Side-chain replacements in a minibinder against an anti-sigma factor antagonist

The surface that the binder covers is a largely hydrophobic patch formed by neighbouring helices, with an exposed loop phenylalanine and charged side chains around its rim. It belongs to the target, an anti-sigma factor antagonist from Streptosporangiaceae, or possibly one domain of that protein. The binder has 71 residues and three helices. All structures and binding changes here are computed predictions, not experimental observations.

Target sequence: MPLFTVSSDVYDSVLVVHADGELDYGHAPVFRSEMTRVWEAGTPALVVIDVAGLTFCDSAGVAELIWSLQRSRALNTRLVLAGVHGTLERILAITGLRSAFEVSPTVEEAVQGTS

Starting binder: MTEEEQTLLVIFLFAKLEIQREEILAKLEGDEAKDMERMLESARELRKENGVKLEDYDEEKFQKLIELAKD

The two are predicted to dock like this:
């Protein structure tokens, strides 16, 4: 099994990107490539980045999340992180970076919370 | 925000964690401690690659970068 996978699902105007495994320096290009591909295909009203399946995330991984946030703002798209946990959750809390992100416990709540 | 500002935000975010390393790790055990150590090593390499020393960390500048990211 690969150490990192990324997959995307589209429903109406919502894009959900599932990141599973270790989002680190070696796998950041895989994440970037998928995000670039899906944003070139269209501009959704909502992008949910599902990180519940992440087992590790280093500084390169956080840089990808920040890049995604800035890209979403440039495209006037709402971005939500779903399933933040573990070391990533601790980093966001300690540093105050959490305030820059909209965070949801689950993908379902992120999608349904748009009403 | 520019790509350079995004890079500096990441560097300062992790420099803040590096400065507090002992306090943070004291609260962690097992795999969480190992993961935090792996993350801090990655952050250290990024910071060094960009020529930034820990003493260059500036809390006021870090907070301004966070506010810029929120915009």
């Amino acid at each position: 099994m690969p150490l990192f996978t990324v997959s995307s699902d589209v429903y109406d105007s919502v894009l959900v990107v599932h990141a599973d495994g270790e989002l680190d320096y070696g796998h950041a290009p895989v994440f970037r490539s998928e995000m670039t591909r899906v944003w070139e295909a269209g501009t959704p009203a909502l992008v949910v980045i599902d990180v519940a399946g992440l087992t590790f995330c280093d500084s390169a991984g956080v840089a990808e999340l920040i890049w995604s946030l800035q890209r979403s703002r440039a495209l006037n798209t709402r971005l939500v992180l779903a399933g933040v946990h573990g070391t990533l959750e601790r980093i966001l809390a300690i540093t105050g970076l959490r305030s820059a992100f909209e965070v949801s416990p689950t993908v379902e709540e992120a999608v349904q919370g748009t009403s | 925000m520019t790509e350079e500002e995004q890079t500096l935000l990441v560097i300062f975010l992790f420099a803040k964690l590096e400065i507090q390393r002992e306090e943070i790790l004291a609260k962690l055990e097992g795999d969480e401690a190992k993961d935090m150590e792996r993350m801090l090593e990655s952050a250290r390499e990024l910071r060094k690659e960009n020529g930034v020393k820990l003493e260059d960390y500036d809390e006021e500048k870090f907070q301004k970068l966070i506010e810029l990211a929120k915009d």

Each step is made on the running best, initially the starting binder, and is compared with it. Replacements carry forward only when they bring a predicted gain.

1. Q: What happens with phenylalanine in place of both Leu17 and Leu46? Leu17, in binder helix 1, rests on target Ile91, Ile94 and Thr95, while Leu46, in helix 2, grazes target Ser59. A: The result is a predicted loss. Both rings keep the same partners, but binder Ser42 loses its hydrogen bond to target Ser59. The added bulk may shift how the binder sits.

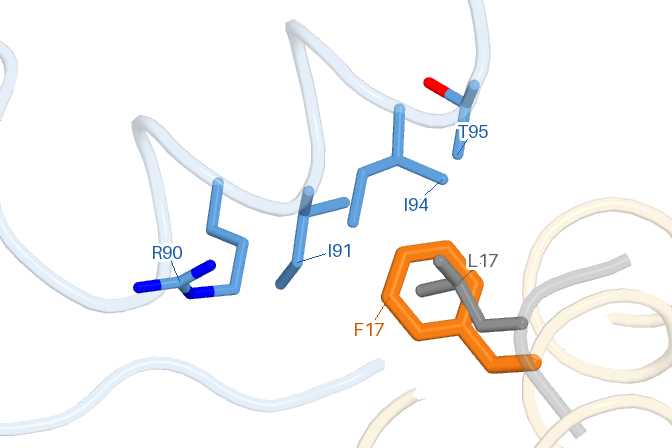
Phenylalanine (orange) in place of binder Leu17 (gray), with target Arg90, Ile91, Ile94 and Thr95 in blue. Here and below, any dashes link polar atoms that lie close in one sampled model; a bond that most other predictions lack is treated as absent in the text.

2. Q: How does helix 1 fare with methionine in place of Gln6 and asparagine in place of Leu17? Gln6 lies against target Ile66 and Gln70, and Leu17 against Ile91, Ile94 and Thr95. A: The predicted loss is large. Met6 trades target Gln70 for Trp67, and Asn17 only brushes target Ile94. A short polar side chain probably covers those isoleucines poorly.

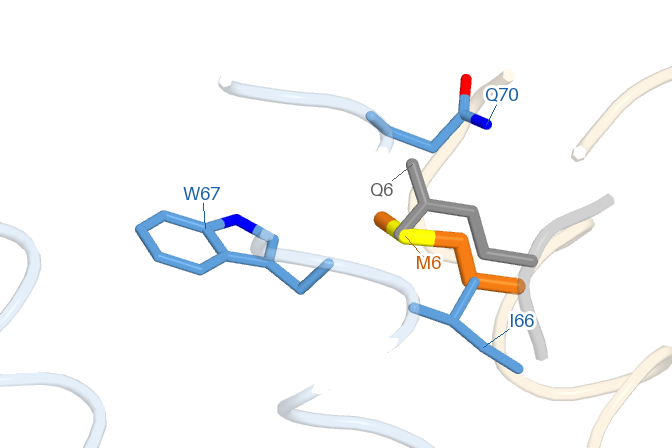
Methionine in place of binder Gln6, with target Ile66, Trp67 and Gln70.

3. Q: What about histidine in place of Phe14 and leucine in place of Phe62? Phe14, in helix 1, meets target Ser59, Val62 and Ile91, while Phe62, in helix 3, meets Thr95. A: This pair gives a predicted loss. His14 no longer reaches target Ile91, and Leu62 has no lasting contact with the target. Both positions may need a large nonpolar ring.

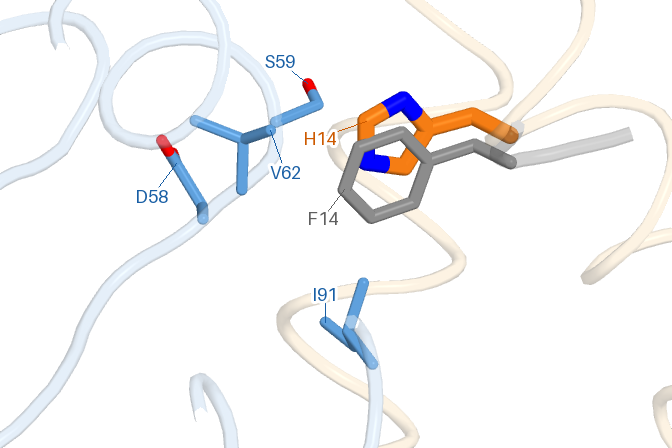
Histidine in place of binder Phe14, with target Ser59, Val62 and Ile91.

4. Q: What follows from phenylalanine in place of Asp35 and tyrosine in place of Lys70? Asp35, in helix 2, touches target Phe56. Lys70, in helix 3, lies along target Ser99 and Ala100 and makes a backbone hydrogen bond to Arg73. A: A large predicted loss follows. Phe35 stays on target Phe56, but Tyr70 keeps only Ala100, and binder Leu28 and Met36 leave target Arg90. Two separate regions appear to loosen.

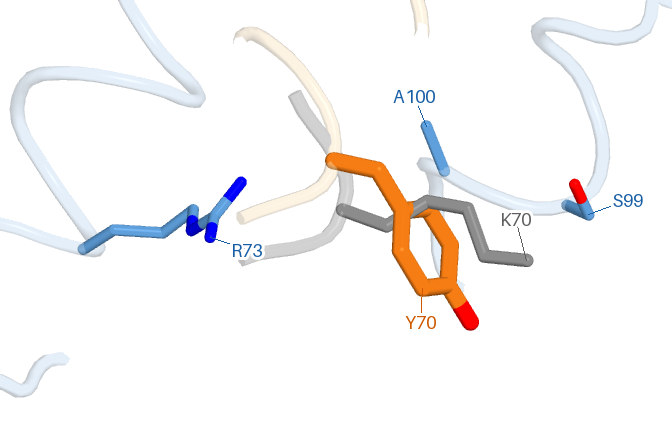
Tyrosine in place of binder Lys70, with target Arg73, Ser99 and Ala100.

5. Q: What if the binder has asparagine in place of Arg38 and glutamine in place of Lys70? Arg38, in helix 2, forms a salt bridge with target Glu22 and leans on Phe56. Lys70 contacts target Arg73, Ser99 and Ala100. A: There is a predicted loss. Gln70 gains a hydrogen bond to target Ser99, but the links to Glu22 and Arg73 disappear. Removing positive charge near an acidic target loop may contribute.

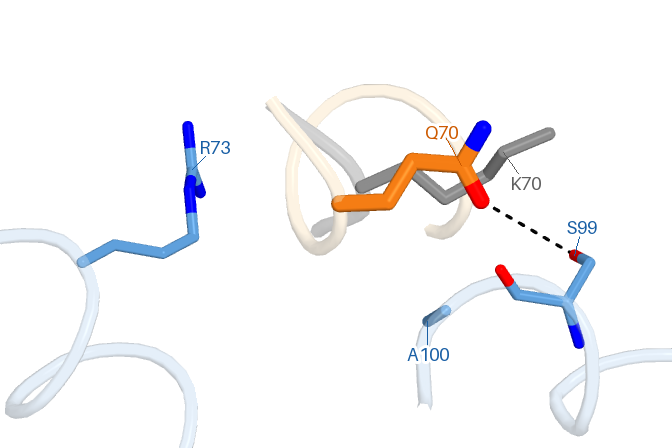
Glutamine in place of binder Lys70, with target Arg73, Ser99 and Ala100.

6. Q: What comes of phenylalanine in place of both Leu13 and Leu17? They sit a turn apart in helix 1, Leu13 on target Thr95 and Leu97, and Leu17 on Ile91, Ile94 and Thr95. A: Together they bring a large predicted loss. Phe13 spreads onto target Ser59, Val62, Ile66 and Ile91, while Phe17 retains only Ile91. The rings probably compete for space, so touching more residues need not mean fitting better.

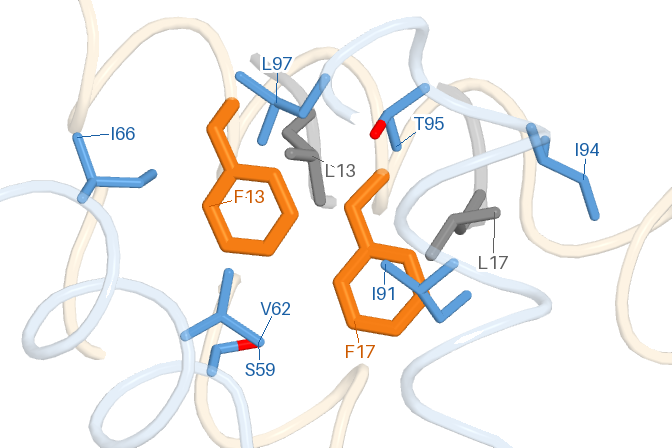
Phenylalanines in place of binder Leu13 and Leu17, with target Val62, Ile66, Ile91, Ile94, Thr95 and Leu97.

7. Q: How does phenylalanine in place of Leu17 combine with glutamate in place of Asp35? Leu17 covers target Ile91, Ile94 and Thr95, and Asp35 touches target Phe56. A: The combination is a predicted loss. The longer Glu35 makes a hydrogen bond to target Thr87, and Phe17 keeps the leucine's partners, but binder Ile24 comes off target Ile94. Bulk at position 17 is again a plausible cause.

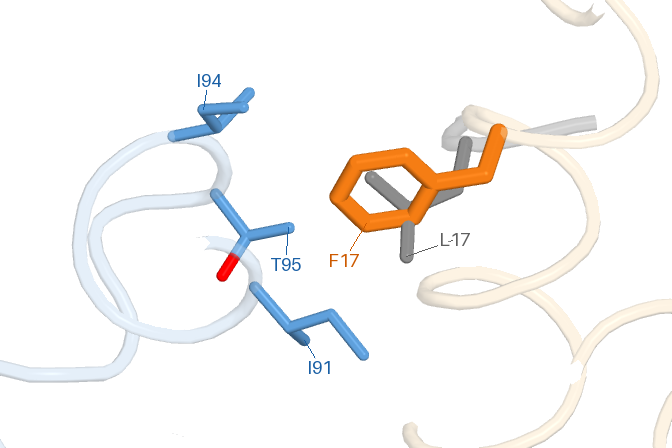
Phenylalanine in place of binder Leu17, with target Ile91, Ile94 and Thr95.

8. Q: What is the effect of phenylalanine in place of Leu9 and glutamine in place of Lys70? Leu9, in helix 1, rests on target Ile66, and Lys70 meets target Arg73, Ser99 and Ala100. A: The step ends in a predicted loss. Yet Phe9 adds target Leu97, and Gln70 hydrogen-bonds to both Arg73 and Ser99. The contacts do not explain this result.

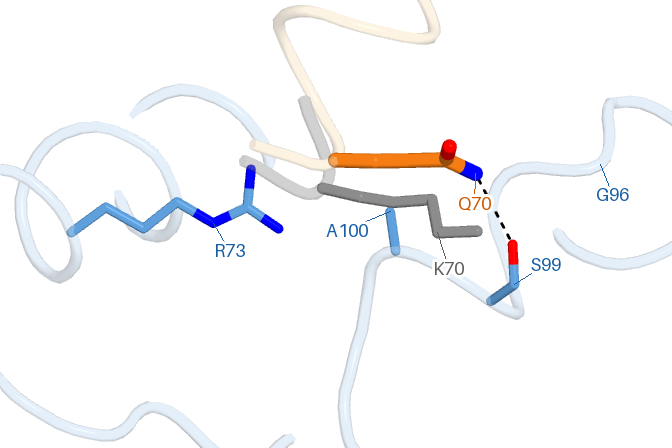
Glutamine in place of binder Lys70, with target Arg73, Gly96, Ser99 and Ala100.

9. Q: What about serine in place of both Arg38 and Phe62? The arginine engages target Glu22 and Phe56, and the phenylalanine touches target Thr95. A: A predicted loss results. Ser38 still meets Phe56 but cannot form the salt bridge, and Ser62 falls short of the target. The missing charge, the missing ring or both could be responsible.

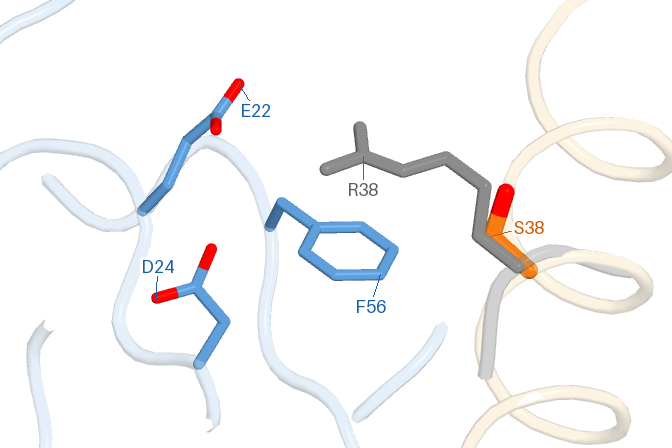
Serine in place of binder Arg38, with target Glu22, Asp24 and Phe56.

10. Q: How does helix 2 respond to glutamate in place of Asp35 and lysine in place of Arg38? Both old residues touch target Phe56, and Arg38 pairs with target Glu22. A: Predicted binding is about the same, so neither is kept. Glu35 adds a hydrogen bond to target Thr87, while Lys38 lacks the salt bridge. These effects may cancel, or positive charge may matter more than that particular pairing.

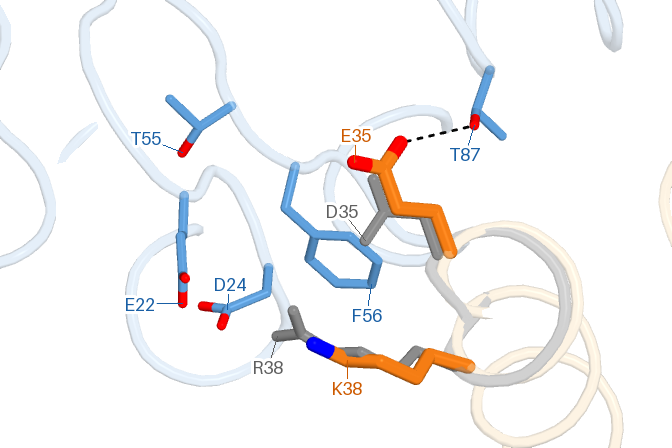
Glutamate and lysine in place of binder Asp35 and Arg38, with target Glu22, Phe56 and Thr87.

11. Q: What happens with phenylalanine in place of Leu17 and asparagine in place of Lys70? Leu17 sits on target Ile91, Ile94 and Thr95, and Lys70 by Arg73, Ser99 and Ala100. A: The design suffers a large predicted loss. Phe17 gives up target Ile91, and Asn70 scarcely reaches Arg73 and Ala100. A poorer fit at the centre may add to a looser edge.

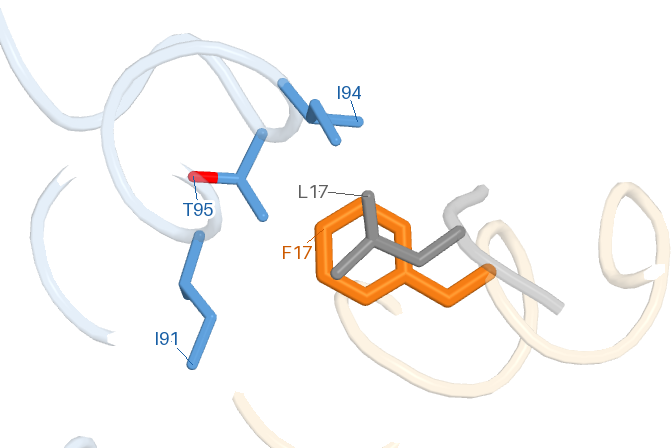
Phenylalanine in place of binder Leu17, with target Ile91, Ile94 and Thr95.

12. Q: What comes of tyrosine in place of Ile24 and glutamine in place of Asp71? Ile24, in helix 1, touches target Ile94, and Asp71, at the binder's end, grazes target Arg73. A: This is a predicted gain, and both enter the running best. Each keeps its partner, while binder Val10 picks up target Ser59 and binder Arg38 adds a salt bridge to target Asp24. Those additions also appear in losing steps, so the contacts leave the gain unexplained.

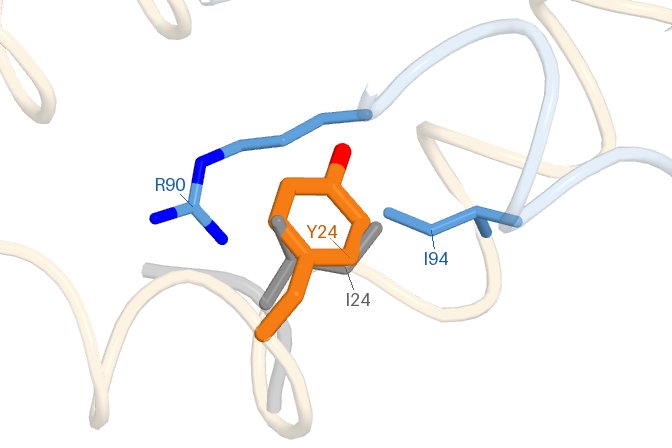
Tyrosine in place of binder Ile24, with target Arg90 and Ile94.

13. Q: How does the running best fare with tyrosine in place of Leu13 and histidine in place of Lys70? Leu13 touches target Thr95 and Leu97, and Lys70 meets Arg73, Ser99 and Ala100. A: It shows a predicted loss. Tyr13 keeps both partners, but binder Leu9 leaves target Ile66 and binder Leu17 leaves target Ile91. His70 merely skims target Arg73. The tyrosine may prop helix 1 away from the surface.

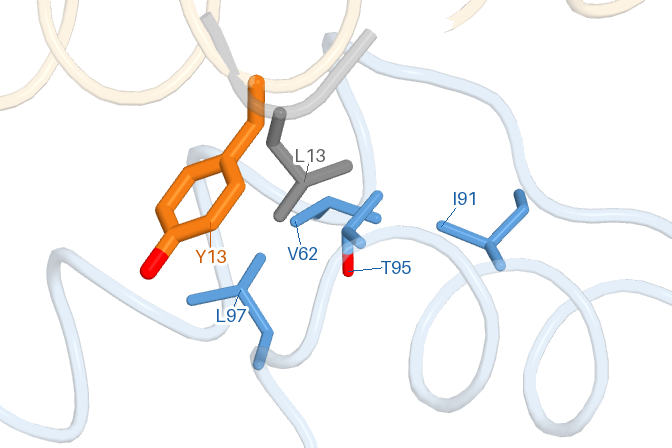
Tyrosine in place of binder Leu13, with target Val62, Ile91, Thr95 and Leu97.

14. Q: What about tyrosine in place of Ser42 and valine in place of the binder's Ile66? Ser42, in helix 2, hydrogen-bonds to target Asp58 and Ser59. Ile66, in helix 3, lightly contacts target Thr95, Gly96, Leu97 and Ser99. A: The outcome is a predicted loss. Tyr42 lies on target Tyr25 and Ala60 without those hydrogen bonds, and Val66 only brushes target Gly96. A small hydroxyl side chain probably suits the spot beside Asp58 better.

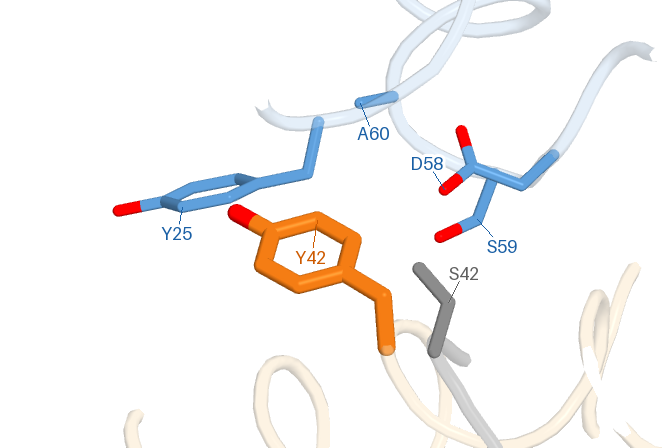
Tyrosine in place of binder Ser42, with target Tyr25, Asp58, Ser59 and Ala60.

15. Q: What follows from alanine in place of Leu13 and valine in place of Leu17? Between them, these leucines cover target Ile91, Ile94, Thr95 and Leu97. A: A predicted gain carries both into the running best. Ala13 keeps target Thr95 and Leu97, and Val17 keeps Ile91 and Ile94. Binder Leu9 now reaches target Leu97, and binder Met36 reaches target Ile91. Smaller nonpolar side chains may let the surrounding helices settle closer.

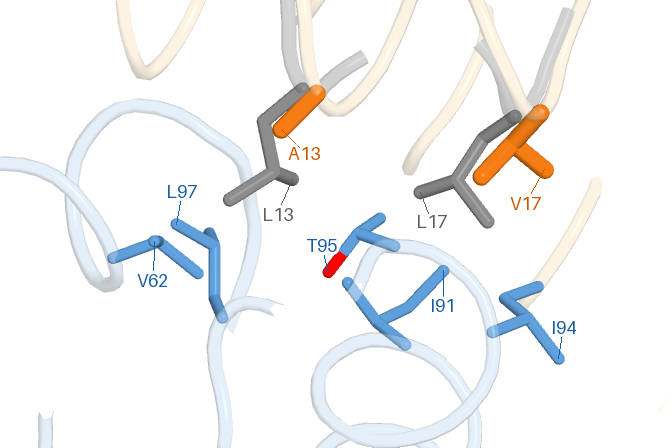
Alanine and valine in place of binder Leu13 and Leu17, with target Ile91, Ile94, Thr95 and Leu97.

16. Q: What happens with isoleucine in place of Tyr24 and alanine in place of Met39? Tyr24 touches target Ile94, and Met39, in helix 2, meets target Phe56, Asp58, Thr87 and Ile91. A: The pair yields a predicted gain and joins the running best. Ile24 stays on Ile94, and Ala39 keeps Phe56 and Asp58. Binder Phe14, Lys16 and Met36 add target Asp58, Thr95 and Thr87 respectively, although Ala13 leaves target Leu97 and Val17 leaves Ile91. Removing the methionine may relieve crowding, but neither replacement is tested alone.

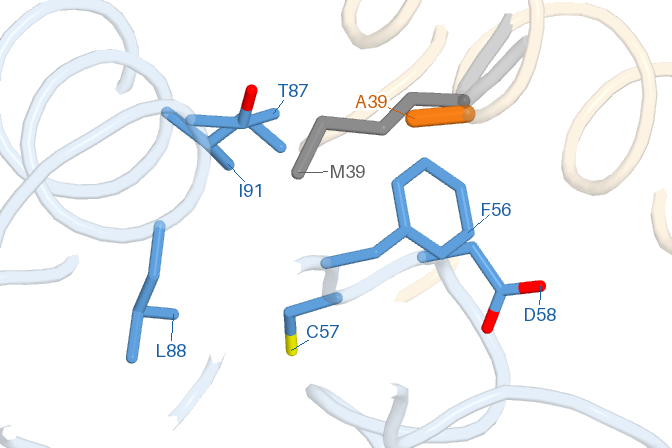
Alanine in place of binder Met39, with target Phe56, Asp58, Thr87 and Ile91.

17. Q: What is the effect of valine in place of Ala13 and glutamate in place of Asp35? Ala13 rests on target Thr95, and Asp35 on target Phe56. A: The prediction is essentially unchanged, and the running best stands. Val13 reaches target Leu97 and Glu35 hydrogen-bonds to target Thr87, but binder Val17 slips off target Ile94. The changes may offset one another.

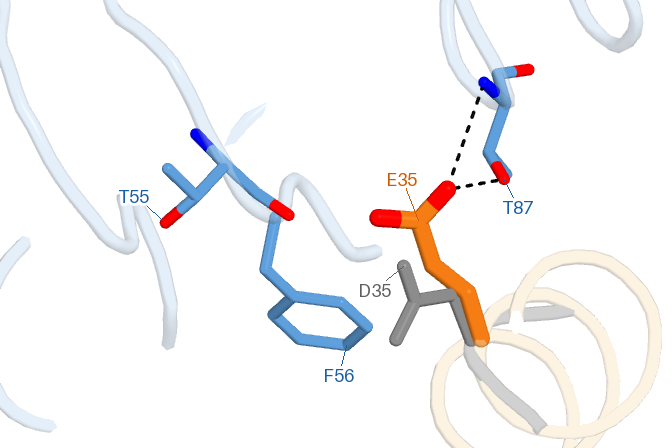
Glutamate in place of binder Asp35, with target Thr55, Phe56 and Thr87.

The best design overall comes from step 16 and shows a large predicted gain over the start, with a confidently modelled interface. It carries Ala13, Val17, Ala39 and Gln71, with position 24 back at isoleucine.

Final binder: MTEEEQTLLVIFAFAKVEIQREEILAKLEGDEAKDMERALESARELRKENGVKLEDYDEEKFQKLIELAKQ

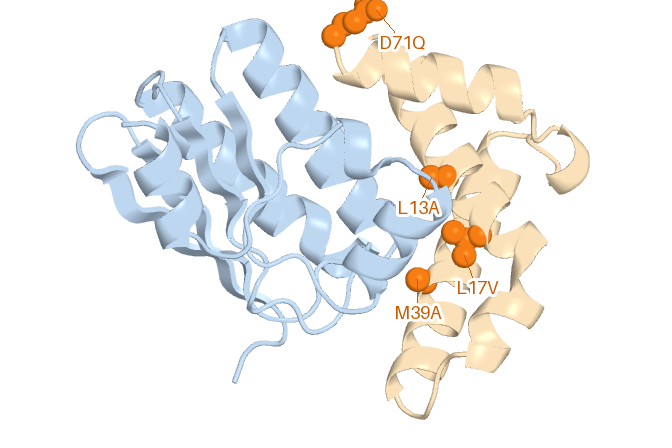
The final complex, with the target pale blue, the binder pale orange and side chains that differ from the start as orange spheres.

What, then, does this target want from a binder? Because replacements come in pairs, preferences at single positions are inferences. The predictions favor compact nonpolar side chains at binder positions 13, 17 and 39: alanine or valine at 13 and valine at 17, facing target Thr95 and Ile94, and alanine at 39, facing target Phe56 and Asp58. Around these, they favor keeping the binder's larger hydrophobic Leu9, Phe14 and Phe62.

At the rim, the predictions favor a positive charge at binder position 38 near target Glu22 and Asp24, either acidic residue at 35, serine at 42 beside target Asp58, and lysine at 70 by target Arg73, Ser99 and Ala100. They weigh against aromatic rings at binder positions 13, 17, 35 and 42, against polar side chains at 14, 17 and 62, and against giving up the charge at 38 or the lysine at 70.